A histidine stands on a helix of 2-dehydro-3-deoxy-phosphogluconate aldolase from Eubacteriales, in a site it shares with a hydrophobic patch and several acidic side chains. This enzyme is the target of a 68-residue minibinder with three helices. Every structure and outcome here is a computed prediction, and nothing has been measured in an assay.

Target sequence: METIKKIFSHLGVIPVVVINDPKDALPLAEALIEGGLPCAEVTLRTEAAEASIRLISQTYPDMLVGAGTVLTLDQVKRTAAAGAKFIVSPGFDPEIVDYCISEQIPVFPGCMTSSEIIQAVKRGLTAVKFFPAQPAGGPAMLKALSAPFPGLSFMPTGGIGPDNLADYLSLKPVLCCGGSWMVKQSLIQAGEFSKIASLAREARELVLQIRK

Starting binder: MTYFDGLEAISREFGEDASAAINEFFRQFYEWREEARRRGIDPNDPVAQDRAKREILAAVLAEFRALR

The histidine is the target's His10. Each trial makes a substitution in the template, meaning the best binder so far, which at first is the starting design.

Problem: The binder's Arg33, on helix 2, forms a salt bridge with the target's Glu34. State whether R33D is predicted to be favourable or unfavourable for binding.

Solution: Strongly unfavourable. The variant cannot be placed on the target with confidence, and the template stays. Aspartate probably costs the salt bridge while setting a negative charge opposite an acidic surface.

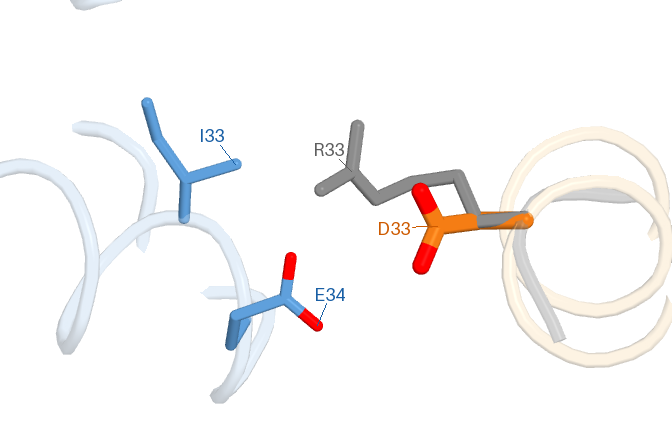
R33D is laid onto the template's pose, with the old side chain in gray, the new one in orange and the target's Ile33 and Glu34 in blue. Only one of the repeated predictions is pictured each time, with dashes for its possible hydrogen bonds; the text goes by what most predictions agree on, which may be fewer bonds.

Problem: Tyr30, on the binder's helix 2, hydrogen-bonds to the backbone of the target's Ile33 and rests against that residue and Gly36. Is a gain, a loss or no change expected from Y30L?

Solution: No real change, so tyrosine stays. Leucine keeps the Gly36 contact but has no hydroxyl for the hydrogen bond. Among other shifts, the binder's Arg33 gains a salt bridge to the target's Glu30, which may offset the loss.

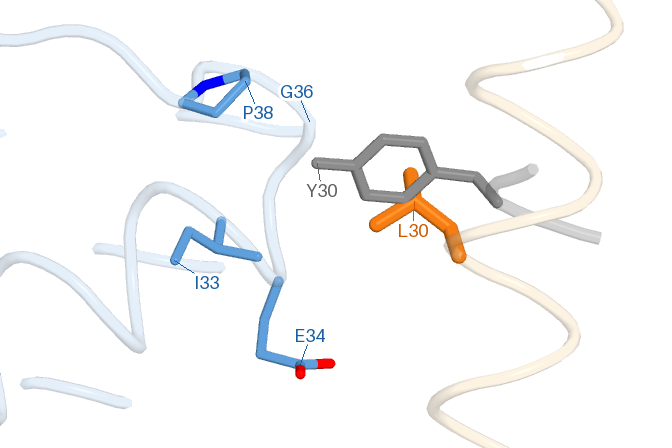
Y30L is shown with the target's Ile33, Glu34, Gly36 and Pro38.

Problem: The binder's Phe26, also on helix 2, lies against the target's His10. How would predicted binding shift if the binder took on F26H?

Solution: It would probably not shift, and the template is unchanged. The new histidine hydrogen-bonds to His10 and touches the target's Gly36, while the binder's Tyr3 loses its packing against the target's Pro38. These changes may roughly cancel.

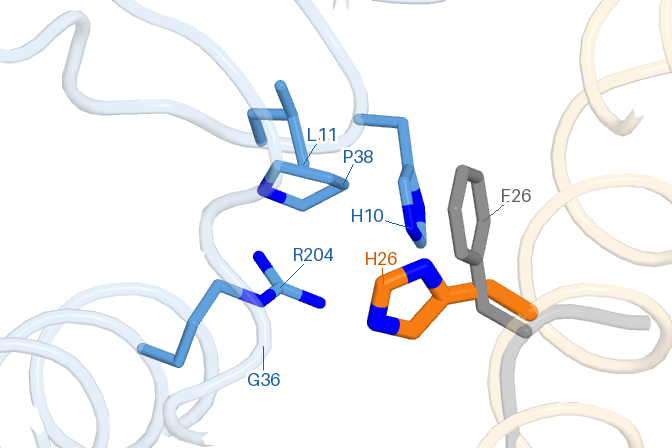
F26H appears among the target's His10, Leu11, Gly36, Pro38 and Arg204.

Problem: Thr2, in the loop before the binder's helix 1, only grazes the target's Pro61 and Asp62. Could you tell me how computed binding shifts, if at all, with T2S?

Solution: It shifts downward, so threonine is retained. No reliable bound arrangement emerges. Serine lacks threonine's methyl group, which might help shape the start of the helix, but such faint contacts do not explain the drop.

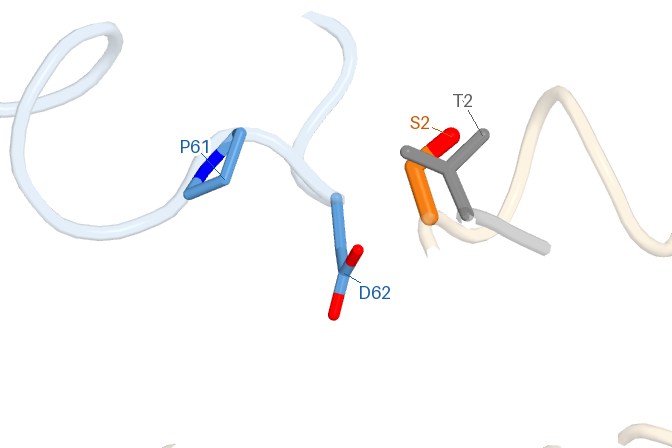
T2S is drawn beside the target's Pro61 and Asp62.

Problem: Gln49, on the binder's helix 3, makes only glancing contact with the target's Asp62. Does Q49S reduce the binder's predicted affinity?

Solution: No, it raises it, and Q49S enters the template. Ser49 is just as marginal a contact, but the binder's Lys53 now lies against Asp62, its salt-bridge partner, and the binder's Thr2 settles on the target's Pro61. A smaller side chain may let these residues approach more closely.

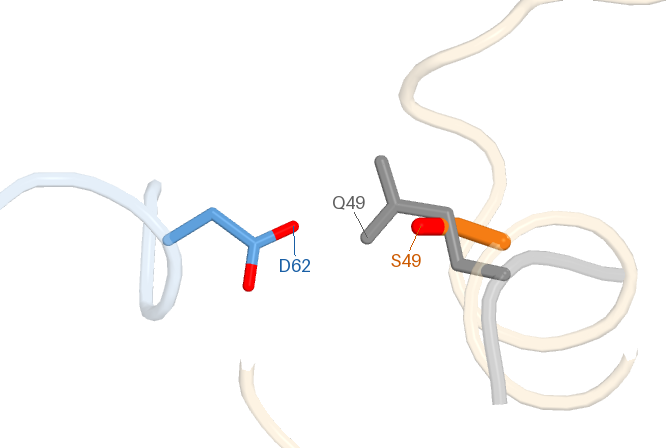
Q49S is shown with the target's Asp62.

Problem: The binder's new Ser49 just brushes the target's Asp62. Is modelled binding better after S49K, or not?

Solution: Not. It is far worse, with no dependable complex, and serine stays. Lysine might seem a natural partner for aspartate, but serine ranks above glutamine and both rank above lysine, suggesting that small size matters more here than opposite charge.

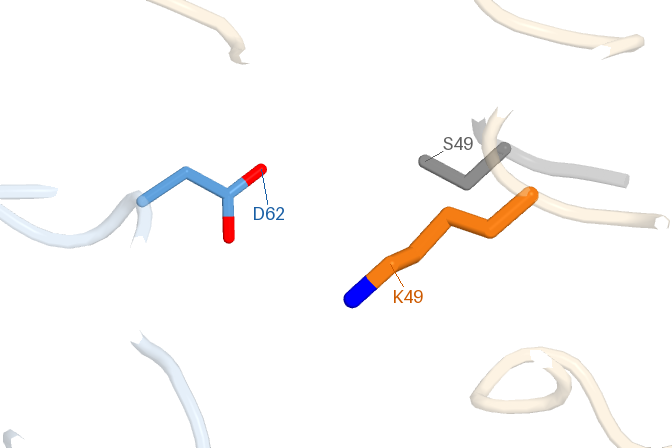
S49K is shown with the target's Asp62.

Problem: With Ser49 in place, the binder's Tyr30 still hydrogen-bonds to the backbone of the target's Ile33 and touches Gly36. State whether Y30L is predicted to be favourable or unfavourable on this template.

Solution: Neither; it looks neutral and is not carried forward. Leucine only skims the target's Ile33, Glu34 and Gly36. The binder's Arg33 leans on Ile33, and both it and Arg37 pair with the target's Glu30, perhaps making up for the missing tyrosine.

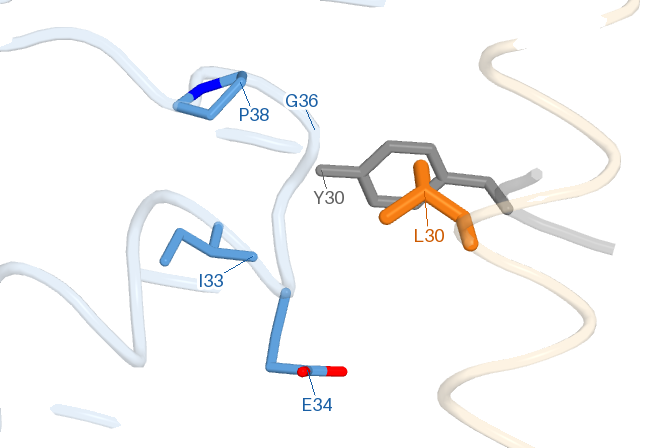
Y30L is drawn near the target's Ile33, Glu34, Gly36 and Pro38.

Problem: Gly15, in the loop between the binder's first two helices, scarcely reaches the target's Lys6. Is the prediction for G15E a gain, a loss or no change?

Solution: A large loss, so glycine remains. The variant finds no convincing position on the target, despite the nearby positive charge. Glycine allows backbone angles that other residues resist, and this turn may need them.

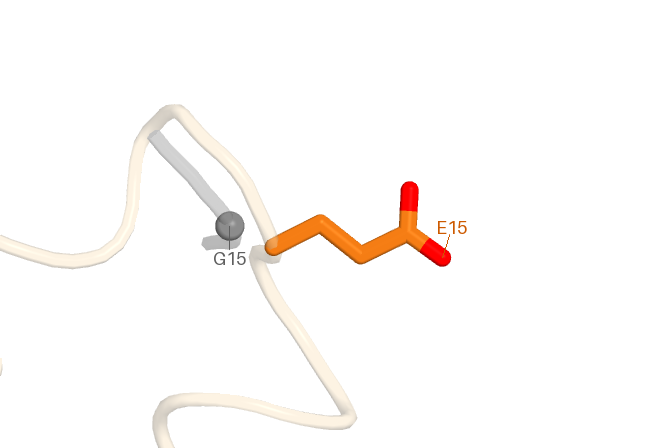
G15E is seen close up, with no target residue near enough to be drawn.

Problem: The binder's own Glu34, on helix 2, forms a salt bridge with the target's Arg201 in this template. How would modelled binding shift with E34R?

Solution: It would probably not shift, and the template stands. The new arginine has no lasting partner on the target, while the binder's Arg37 gains a salt bridge to the target's Glu30. Either the Arg201 pairing is worth little or the new one compensates.

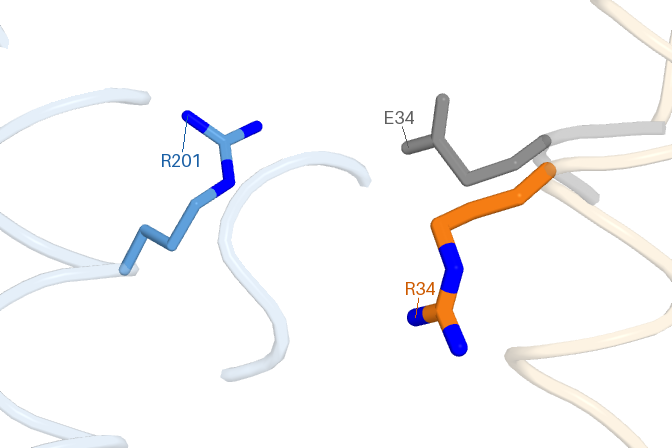
E34R appears with the target's Arg201.

Problem: Phe4, on the binder's helix 1, nestles among the target's Ile7, Asp62, Met63 and Leu64. Can you tell me how predicted binding shifts, if at all, with F4N?

Solution: It shifts sharply downward, and phenylalanine is kept. The complex is too uncertain for new contacts to be described. Small, polar asparagine probably cannot cover this largely hydrophobic patch as the ring does.

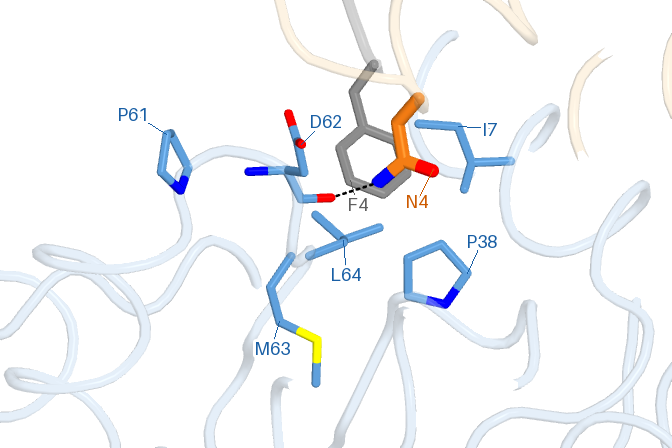
F4N is shown among the target's Ile7, Pro38, Pro61, Asp62, Met63 and Leu64.

Problem: The binder's Arg33 still pairs with the target's Glu34. Does R33N reduce the computed affinity?

Solution: Yes, it reduces it greatly, leaving no trustworthy pose, so arginine stays. Asparagine is uncharged, so repulsion is not needed for a large drop. Taken with R33D, this suggests that the long, positive side chain is itself what matters.

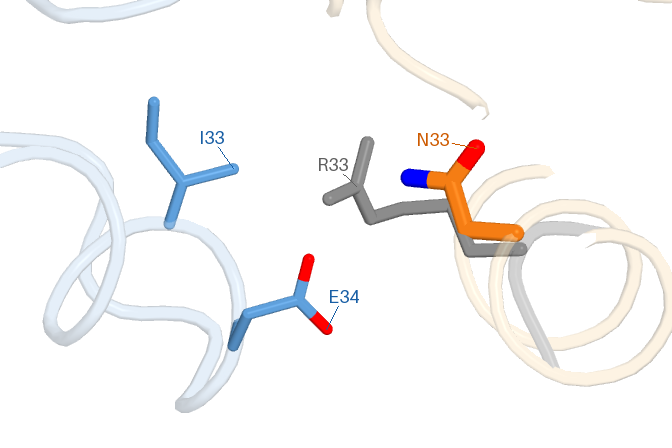
R33N is laid onto the template's pose beside the target's Ile33 and Glu34.

Problem: Tyr3, on the binder's helix 1, lies against the target's Pro38 and Asp62, and its backbone hydrogen-bonds to Asp62. Is predicted binding better after Y3F, or not?

Solution: Better, yes, and the template now carries Y3F+Q49S. Phe3 keeps both the backbone bond and the packing with Asp62. Elsewhere the binder's Ser11, Asn23 and Phe26 gain contact with the target's Thr3, His10 and Leu11, respectively. The hydroxyl had no hydrogen bond to the target in the previous template, and removing it may let the helices seat more comfortably.

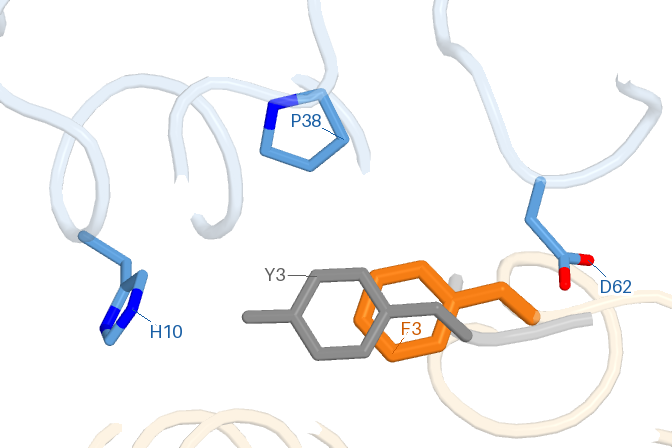
Y3F is drawn with the target's His10, Pro38 and Asp62.

Problem: The binder's Phe26 now touches the target's His10, Leu11 and Pro38. State whether F26H is expected to be favourable or unfavourable in this setting.

Solution: Strongly favourable, and it joins the template. His26 hydrogen-bonds to His10 and rests against it and the target's Arg204. The binder's Leu7 and Ile22 also gather on His10, and its Phe4 reaches Pro38, while some contacts with the target's Thr3, Lys6 and Ile7 fall away. A compact, polar ring plausibly suits His10. Yet the same hydrogen bond appears in the neutral F26H trial, so the benefit seems to depend on the fit that comes with Y3F+Q49S.

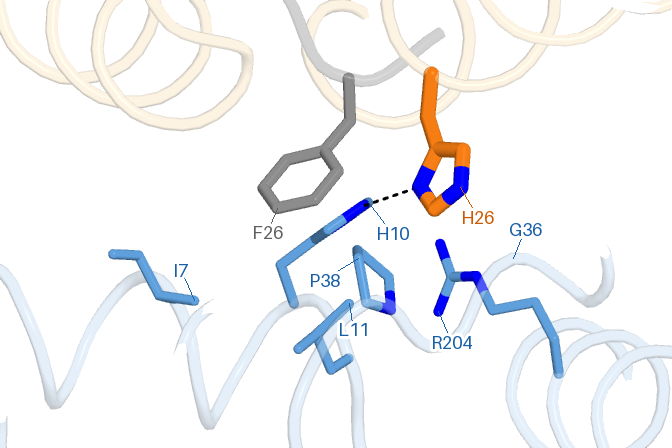
F26H is shown among the target's Ile7, His10, Leu11, Gly36, Pro38 and Arg204.

Problem: Leu7, on the binder's helix 1, now sits against the target's His10. Is a gain, a loss or no change computed for L7F?

Solution: No appreciable change, so leucine stays. Phenylalanine touches both His10 and the target's Ile7, but the binder's Phe4 leaves the target's Met63, and the binder's Asn23 loses a hydrogen bond to the target's Arg204. The extra bulk appears to trade some contacts for others.

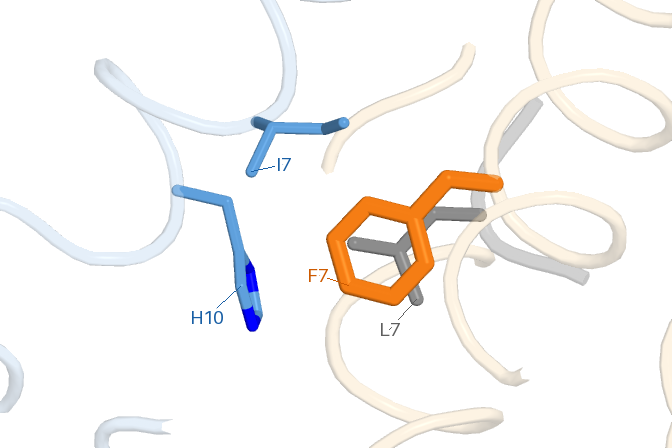
L7F appears beside the target's Ile7 and His10.

Problem: In the template carrying Y3F+F26H+Q49S, Tyr30 hydrogen-bonds to the backbone of the target's Ile33 and lies against that residue and Gly36. How would predicted binding shift if this binder took on Y30L?

Solution: It would probably strengthen, and the substitution is kept. Leu30 rests on the target's Glu34, and the binder's own Glu34 no longer sits close to that like charge. The binder's His26, Phe29 and Arg33 gain contact with the target's Gly36, Asp62 and Ile33, respectively. Since Y30L is neutral on the earlier templates, the smaller side chain may help helix 2 settle only once Phe3, His26 or both are present.

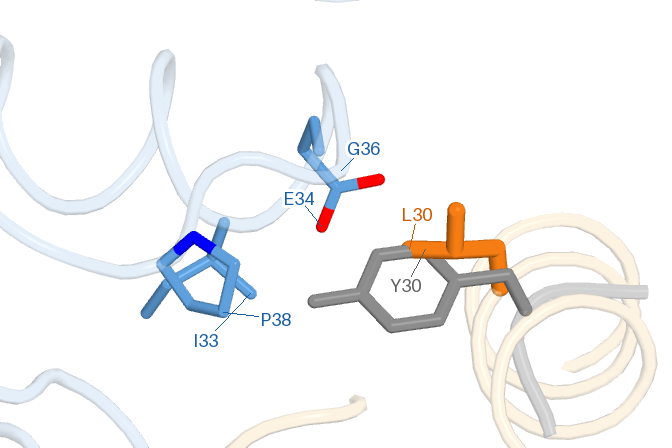
Y30L is seen with the target's Ile33, Glu34, Gly36 and Pro38.

The best design of the series carries Y3F+F26H+Y30L+Q49S and is predicted to bind far better than the start.

Final binder: MTFFDGLEAISREFGEDASAAINEFHRQFLEWREEARRRGIDPNDPVASDRAKREILAAVLAEFRALR

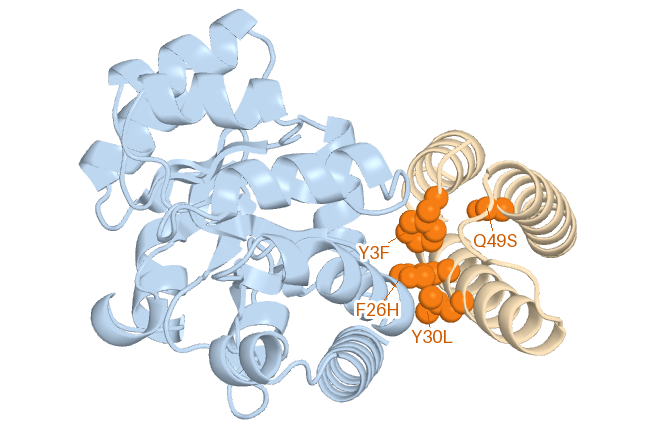
The whole final complex is shown with the target in pale blue, the binder in pale orange and the side chains that differ from the start as orange spheres.

What, then, does this target want from a binder? On helix 1, the predictions favour hydrophobic rings: Phe4 over the target's Ile7, Pro38, Met63 and Leu64, and Phe3 against its Pro38 and Asp62. Around the target's His10, they favour a hydrogen-bonding histidine at binder position 26, accompanied by Asn23, Ile22 and either leucine or phenylalanine at position 7. Opposite the target's Glu30 and Glu34, they favour a long, positive side chain at binder position 33. The binder's Arg37 shares those partners and its Lys53 pairs with the target's Asp62, though neither is varied here.

The predictions also favour a small serine at binder position 49 and leucine at 30, with the caution that His26 and Leu30 help only alongside other substitutions. They argue against aspartate or asparagine at 33, a small polar residue at 4 and lysine at 49. They also disfavour serine for Thr2 and glutamate for Gly15, even though both loop residues lie at the fringe of the interface.